Q: What surface does this antibody Fv cover on its target, bacterial S-adenosylmethionine decarboxylase proenzyme?

A: It covers a mostly helical face carrying both hydrophobic and charged side chains, along with a neighboring strand and loops. The structures and binding effects described here are inferred by computation, not observed.

Q: The target sequence is: MNQRPLTSHHLSGIVPLQESIKKMGAAELTCLLKEAVKQSGLDVMADVAVDFAPHGASAVVVLKESHAAVHIWPEHESATIDIHVCDYMSDNLSKARLLAQALSQSLSGHSRQEHCRWNELTMQ

The starting Fv is: VH: QVQLQETGGGLVQPGASMKLSCKASGFSFYSYRVYWVRQRPGQGLEWVAWILNSSDNGDYNDKVKGRATITRDTSSNTAYLQMSSLTSEDTAVYYCARFTSDGTYWGQGTTVTVSS VL: DIVLTQTPLTLPVSPGQRATISCRASQSYSGLLSKLIQWYQQKPGQPPKLLVYWLSKLASGVPARFSGSGSGTDFTLTIHPVEPEDFATYFCQQLAASPNTFGGGTKLEIK

Structure prediction before any mutation:
């Protein structure tokens, strides 16, 4: 039986913010991120978040196989998103794509293919 | 254990000022907003103001903007709400609260009564 | 600001019955934002106590007779069976938009 090589998937996105989201705080952003991760079939292990003055927030979660982060930039009317998952015993790219879609829909009201900018990188 | 305790309530005359305190203990060093939320007699909950635990920046409900100031003293881990030009519509129980992704924490409240 | 309208304002029930409390938001939410609804119980002279977070998840120590549900703009808290200690006022809260506004409350009263 051949051991699977280490593969990492990186999805980086910039999504527009709905008006109602621009002042979202770190606690609410963390809740949103955790639920999106869970819905995507990934497991949250830990989280950290910070509110910024005068506005903006960041939330980061540690996943069993890496991490996901969301940053709110109200002055740019945008959020930046980084999703990093590794294939350990299963294919996690499809789960990362579900997470990207859930975050795009929730933060912007659009699918990731509409008004959102996403890049994917896979490394071995 | 996270605990919040409000003080500074009491009877005040219309047109006077008040300063409420919220002393916190058991906080993580990560910053979340601290909210002031009030409840008028027989009514629901209404946010008043919030401040970042790590700074003096915050925001205010339009009903109190211009006559309210929220601040904090990091050395005592205490947040303050000052309000001036008080009216009977400011009569309420004032709570401080902290919302996190894993829970919500409320103080016991302090009652402010504005009457002549 | 998002307005949350609770109905009914007062709900008389007897112990053992089912209580259903409604919360309607003034606008709908995209995607997972619709799950950012919380429910609190408040007894006289006490601060609010979290019962339900994330639409349907029970806070620690909350008995299984409480449940939350909803979609779009319409959310409910259900208590079944109602116990004597459940007579209190219940509030919904939305976390989808700042400020995180509360509903006006529903008082659960003994019939």
């Amino acid at each position: 039986m051949n051991q699977r090589p280490l593969t990492s998937h990186h999805l980086s996105g910039i999504v527009p913010l709905q008006e109602s989201i621009k002042k979202m705080g770190a606690a609410e952003l963390t809740c949103l991120l955790k639920e999106a991760v869970k819905q995507s079939g990934l497991d949250v292990m830990a989280d950290v978040a910070v509110d910024f003055a005068p506005h903006g927030a960041s939330a980061v979660v540690v996943l069993k196989e890496s991490h996901a982060a969301v940053h709110i930039w109200p002055e740019h009317e945008s959020a930046t998103i980084d999703i990093h998952v590794c294939d350990y015993m299963s294919d996690n790219l499809s789960k990362a794509r579900l997470l990207a879609q859930a975050l795009s829909q929730s933060l912007s009201g659009h699918s990731r293919q509409e008004h959102c900018r996403w890049n994917e990188l896979t490394m071995q | 254990q996270v605990q919040l305790q409000e003080t500074g309530g009491g009877l005040v005359q219309p047109g006077a000022s008040m300063k409420l305190s919220c002393k916190a203990s058991g906080f993580s060093f990560y910053s979340y907003r601290v909210y002031w939320v009030r409840q008028r007699p027989g009514q629901g909950l209404e946010w008043v103001a919030w401040i970042l635990n790590s700074s003096d920046n915050g925001d205010y409900n339009d009903k109190v903007k211009g006559r309210a100031t929220i601040t904090r003293d990091t050395s005592s881990n205490t947040a303050y709400l000052q309000m001036s030009s008080l009216t009977s519509e400011d009569t309420a129980v004032y709570y401080c609260a902290r919302f996190t992704s894993d829970g919500t924490y409320w103080g016991q409240g302090t009652t402010v009564t504005v009457s002549s | 600001d998002i307005v949350l309208t609770q109905t009914p304002l007062t709900l008389p029930v007897s112990p053992g019955q089912r209580a259903t409390i409604s919360c309607r938001a003034s606008q709908s939410y995209s995607g997972l934002l619709s799950k950012l609804i919380q429910w609190y119980q408040q007894k006289p002279g006490q601060p609010p106590k979290l019962l339900v977070y994330w639409l349907s998840k029970l806070a620690s120590g909350v008995p299984a007779r409480f449940s939350g549900s909803g979609s779009g703009t319409d959310f409910t808290l259900t208590i079944h069976p109602v116990e004597p200690e459940d007579f209190a006022t219940y509030f919904c809260q939305q976390l989808a938009a700042s400020p995180n506004t509360f509903g006006g409350g529903t008082k659960l009263e003994i019939k």

Numbering runs sequentially along each chain. What does VH R33D in CDR-H1 do?

A: VH R33 lies against target D51, forms a salt bridge with it and hydrogen-bonds to the backbone of target K23. The mutant ranks far worse than the baseline, which is the best design so far. No reliable binding mode emerges, probably because aspartate cannot reach as far and brings negative charge toward D51.

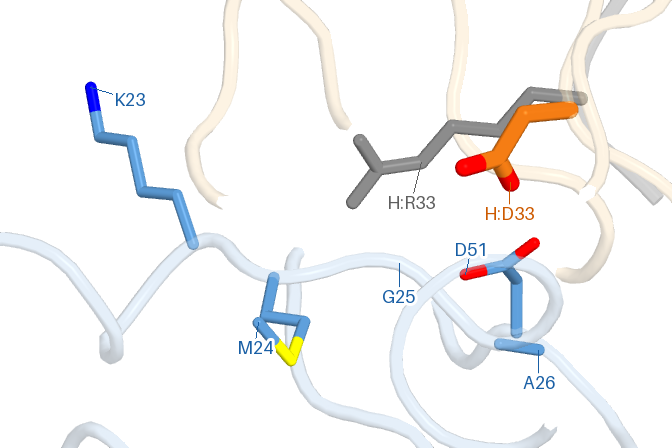
VH R33D overlaid on the earlier pose near target K23 and D51, with the old side chain gray, the new one orange and target residues blue. Each close-up shows one of several predicted models, with close polar atoms joined by dashes; the text counts only contacts that most of the models share.

Q: What about VH R33S with VH T100R?

A: Besides replacing the same arginine, this changes a CDR-H3 threonine that grazes target A27. The pair is computed to be strongly unfavorable, and the placement of the Fv becomes uncertain. Losing the R33 contacts is a plausible cause, though T100R may contribute.

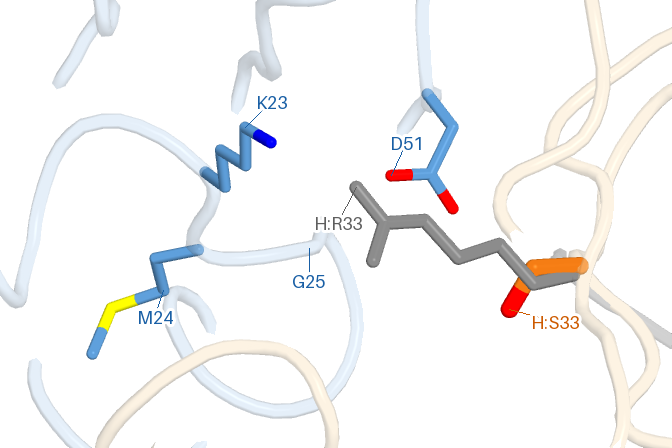
VH R33S overlaid on the earlier pose near target K23 and D51.

Q: How does VL A96G fare?

A: This CDR-L3 alanine brushes target S20, I21 and M24. The mutant ranks better and becomes the baseline. Glycine keeps faint contact with S20 and I21 only. The contacts do not explain the gain, though extra room or backbone freedom may help the loop settle.

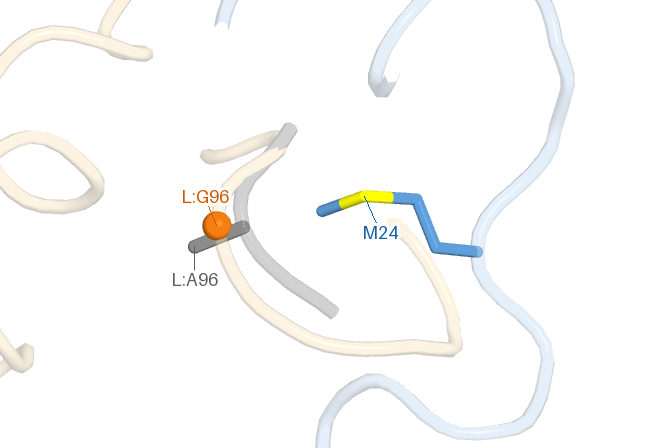
VL A96G beside target M24.

Q: And VH Y32F with VL L33D?

A: In this baseline, VH Y32 just reaches target D51, while VL L33 in CDR-L1 rests on target L32 and S106. The combination ranks far worse, with no dependable pose. Placing a carboxylate against a leucine is likely costly, but the two effects cannot be separated.

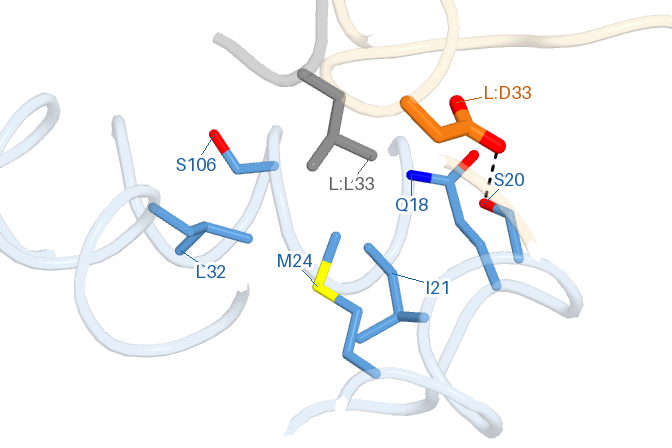
VL L33D near target I21, M24, L32 and S106.

Q: What happens with VH Y32L, VH L52I and VL L32Y?

A: VH Y32 grazes target D51, and VH L52 in CDR-H2 sits against D51 and F52. VL L32 contacts target E35, A36 and Q39, and its backbone hydrogen-bonds to S106. Together the edits are computed to be very unfavorable, leaving the docking unresolved. Tyrosine may be too bulky between the target helices, although either VH edit could also matter.

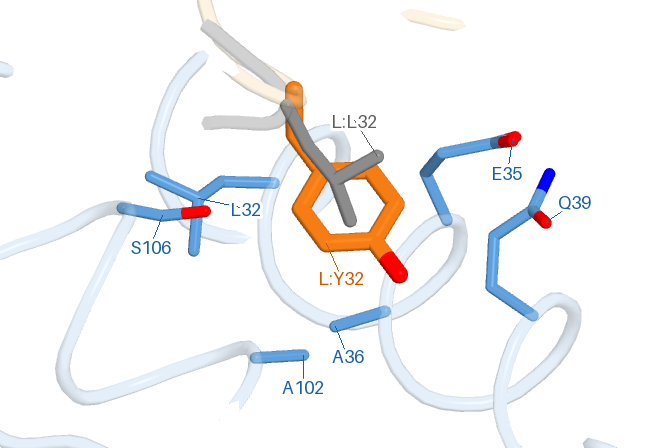
VL L32Y among target E35, A36, Q39 and S106.

Q: What of VH S31T with VL L33P?

A: VH S31 lightly meets the target strand at A49, V50 and D51, and VL L33 covers target L32 and S106. This mutant ranks far below the baseline, and its pose is uncertain. Proline could distort CDR-L1 while removing the leucine's hydrophobic contact, but it is not tested alone.

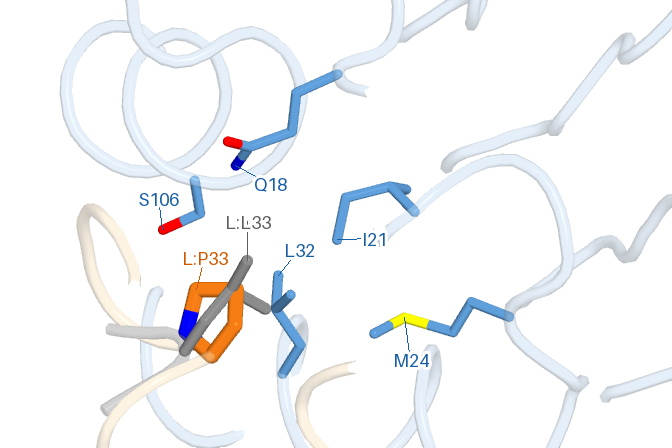
VL L33P near target L32 and S106.

Q: How about VH F99R with VL K35N?

A: VH F99 in CDR-H3 only skims target A27, whereas VL K35 lies along target E35 and forms a salt bridge. The pair is computed to be favorable, and both edits carry forward. VH R99 leans on A27 and forms a salt bridge with target E28, while VL N35 hardly reaches E35. The new charge pair may offset the lost one, but neither edit can take sole credit.

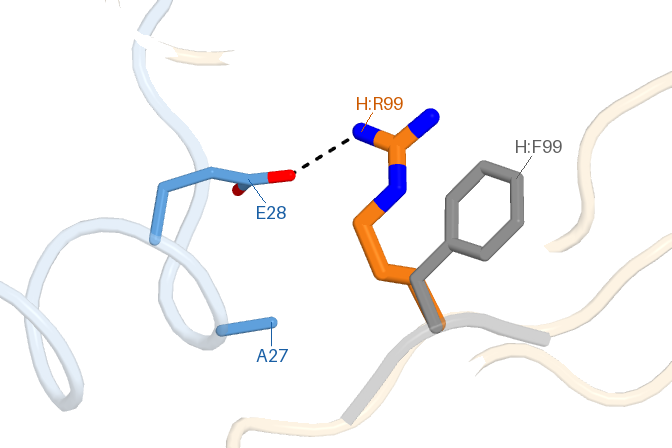
VH F99R beside target A27 and E28.

Q: What do VH Y35H and VL S30I do?

A: VH Y35 has a faint contact with target E28, and VL S30 hydrogen-bonds to target Q18. The mutant ranks worse. The histidine finds no lasting partner, the isoleucine meets target Q105 and G109, and a backbone hydrogen bond between VH S31 and target D51 disappears. The new packing apparently fails to repay the lost polar contacts.

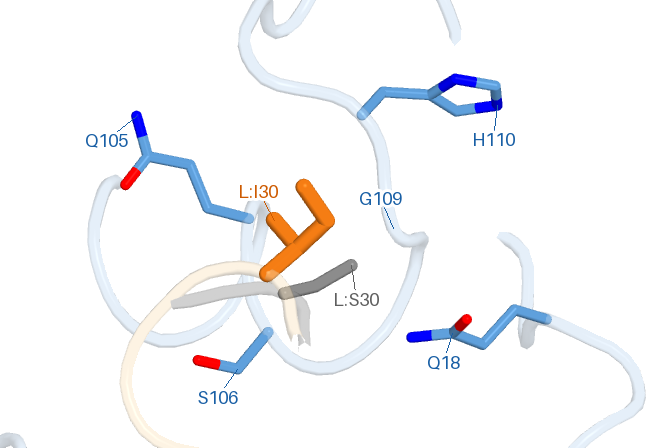
VL S30I near target Q18, Q105 and G109.

Q: And VL N100P alone?

A: This CDR-L3 asparagine is at the fringe of target E28. The edit is computed to be unfavorable. Proline makes no consistent target contact, VH S31 loses its hydrogen bonds to target D51, and VH N57 leaves target A53. These distant losses suggest that altering the loop shifts how the whole Fv sits.

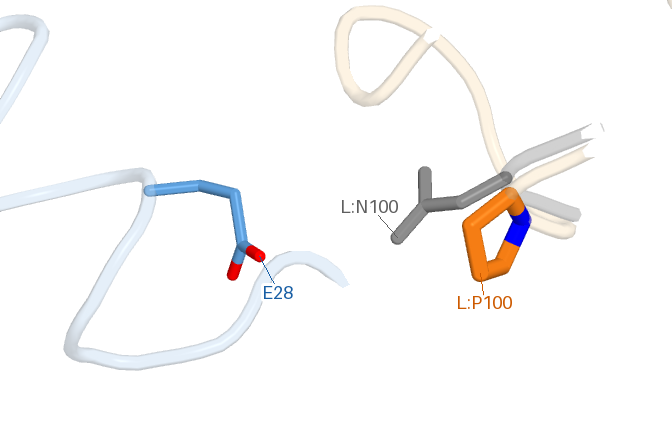
VL N100P near target E28.

Q: What comes of VH D59E with VL G31Q?

A: VH D59 forms a salt bridge with target K23, and VL G31 brushes target Q105 and S106. The result ranks far worse. Glutamate keeps the bridge and glutamine grazes target Q39, but the VH S31 bonds to D51 and the VH N57 contact with A53 are lost again. CDR-L1 may need its glycine, or the longer acid may displace VH.

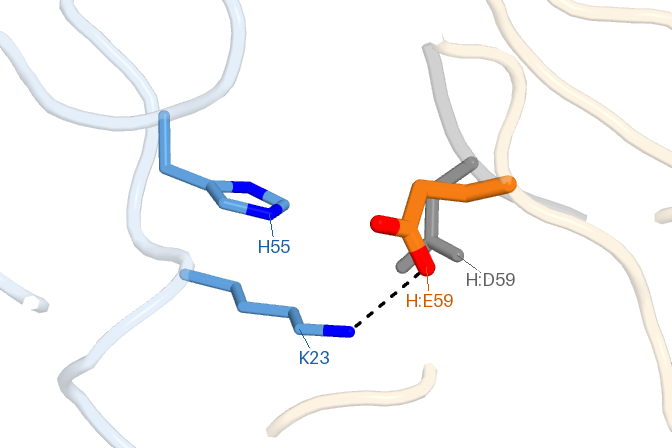
VH D59E near target K23 and H55.

Q: What about VH R33K, VL L32M and VL A97V?

A: VH R33 links target K23 and D51, VL L32 sits against target E35, A36 and Q39 with a backbone bond to S106, and VL A97 skims target S20. Computation finds the trio strongly unfavorable and yields no trustworthy pose. Lysine keeps the charge but lacks arginine's spread of hydrogen-bond donors, which is one possible cause among the three edits.

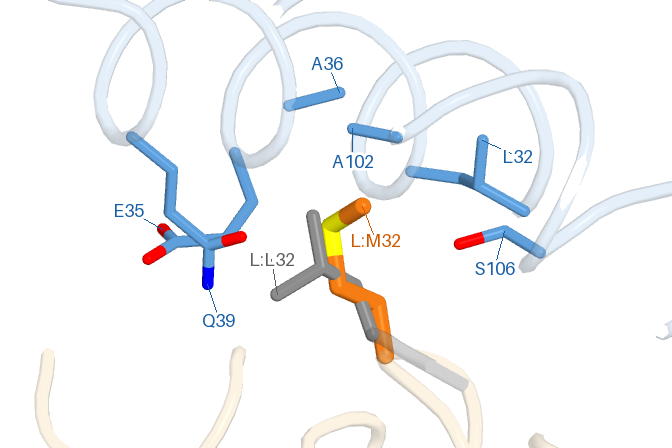
VL L32M among target E35, A36, Q39 and S106.

Q: How do VH L52N, VL Y29F and VL S98Y fare?

A: VH L52 covers target D51, F52 and A53, VL Y29 has no regular target contact, and VL S98 shares a backbone hydrogen bond with target S20. The mutant ranks better, so all three edits enter the baseline.

VH N52 stays against D51 and hydrogen-bonds to the F52 backbone. VL Y98 keeps the S20 bond and lies against target K23, while VL F29 remains out of contact. Elsewhere, VH Y32 settles on target A26 and A27, VH S54 gains a bond to the D51 backbone as VH S31 loses one, and VL L32 leaves target E35. A polar partner for the strand and a ring along the lysine are both plausible contributors.

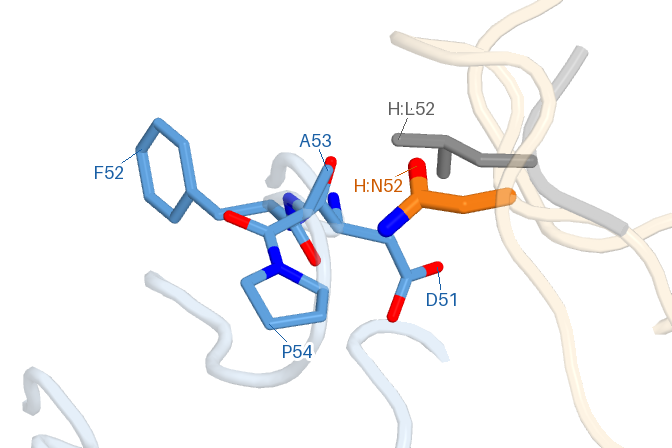
VH L52N beside target D51, F52 and A53.

Q: And VH Y32D with VH S54D?

A: VH Y32 now rests on target A26, A27 and A49, and VH S54 bonds to the target D51 backbone. This pair is computed to be unfavorable. VH D32 only grazes D51, and VH D54 has no stable contact. VH W50 and D59 gain packing against target K23, but VH R33 loses packing against D51, as does VL K57 against target E35. Two more acids probably suit neither the alanine patch nor nearby D51.

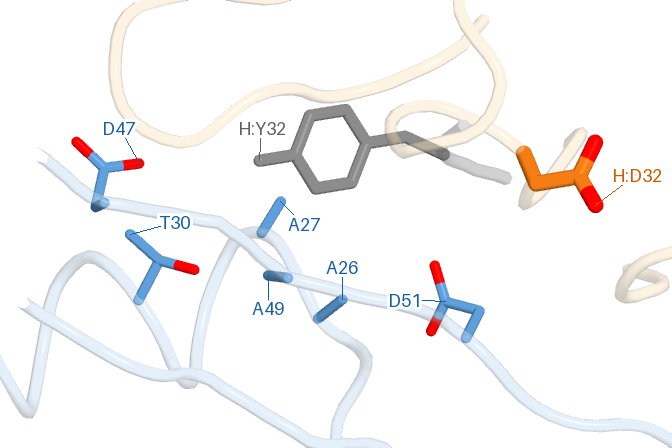
VH Y32D near target A26, A27, A49 and D51.

Q: What does VH R99S do?

A: VH R99 lies against target A27 and E28, with a salt bridge to the latter. The mutant ranks about level, and the baseline keeps arginine. Serine scarcely reaches either residue, but VH D102 gains a salt bridge with target K34, VL N100 hydrogen-bonds to E28, and VH R33 meets target G25. These may compensate, so the arginine's bridge appears dispensable.

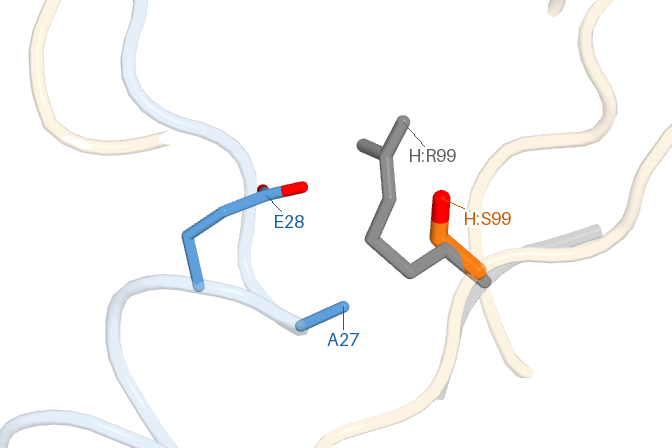
VH R99S beside target A27 and E28.

Q: What about VL L95P, G96R and A97Y?

A: In CDR-L3, L95 rests on target E28, G96 brushes target S20 and I21, and A97 grazes S20. The mutant ranks far worse, with no clear binding mode. A proline followed by two large side chains likely reshapes or crowds the loop.

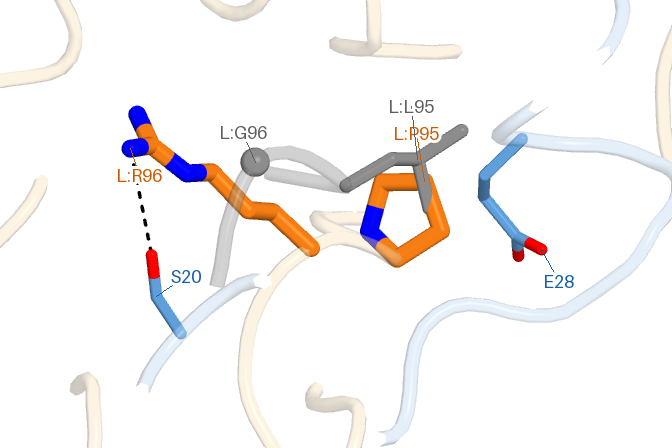
VL G96R and L95P near target S20 and E28.

Q: And VH S101I with VL L95R?

A: VH S101 contacts target T30 and C31 and hydrogen-bonds to K34, while VL L95 lies against target E28. The combination ranks worse. Isoleucine keeps the packing without the hydrogen bond, and arginine adds a salt bridge to E28. VL S30 and L33 gain contacts with target S106 and M24 respectively, but VH R99 loses packing on target A27 and VL K57 on E35. The lost bond, or competition between two arginines at E28, may outweigh the gains.

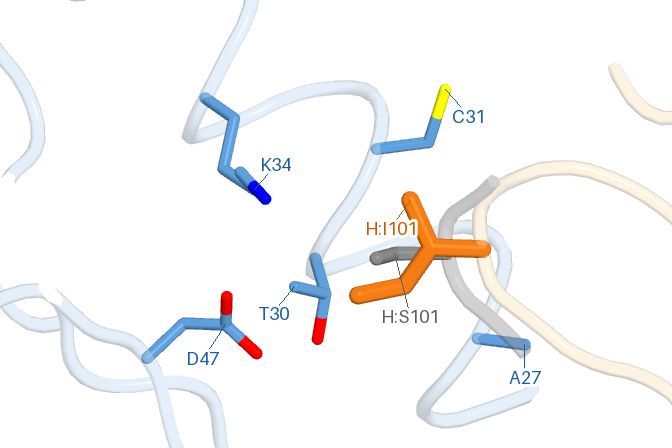
VH S101I near target T30, C31 and K34.

Q: Which design is best overall?

A: It combines VH L52N and F99R with VL Y29F, K35N, A96G and S98Y. It ranks far better than the start, and its predicted interface is confident.

Its sequence is: VH: QVQLQETGGGLVQPGASMKLSCKASGFSFYSYRVYWVRQRPGQGLEWVAWINNSSDNGDYNDKVKGRATITRDTSSNTAYLQMSSLTSEDTAVYYCARRTSDGTYWGQGTTVTVSS VL: DIVLTQTPLTLPVSPGQRATISCRASQSFSGLLSNLIQWYQQKPGQPPKLLVYWLSKLASGVPARFSGSGSGTDFTLTIHPVEPEDFATYFCQQLGAYPNTFGGGTKLEIK

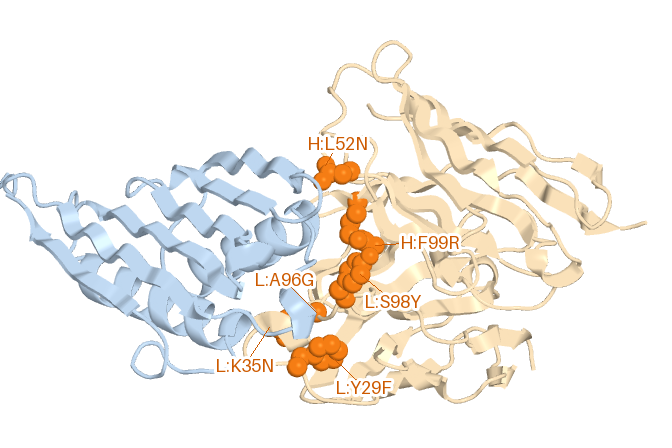
The final complex, with the target pale blue, the Fv pale orange and side chains that differ from the start as orange spheres.

Q: What does this target want from a binder?

A: The predictions favor arginine at VH 33, spanning target D51 and the K23 backbone, as the best-supported anchor. Around it, the best design has small polar groups at VH 52 and 54 for the target's backbone, an aromatic ring at VH 32 over the alanines, and aspartate at VH 59 and tyrosine at VL 98 for K23.

On the helices, the predictions favor keeping VL L32, L33 and L95 and VH S101, with VL S30 bonding to target Q18, though this evidence comes from combined edits. VL W54 and K57 also contact target E35 but are never varied. Glycine is preferred to alanine at VL 96, while VH 99 accepts arginine or serine.

The predictions argue against acids facing target D51 or the hydrophobic patches, prolines at the CDR-L1 and CDR-L3 positions tried, and added bulk at VL 96 and 97. An extra salt bridge does not ensure a better ranking when neighboring contacts suffer.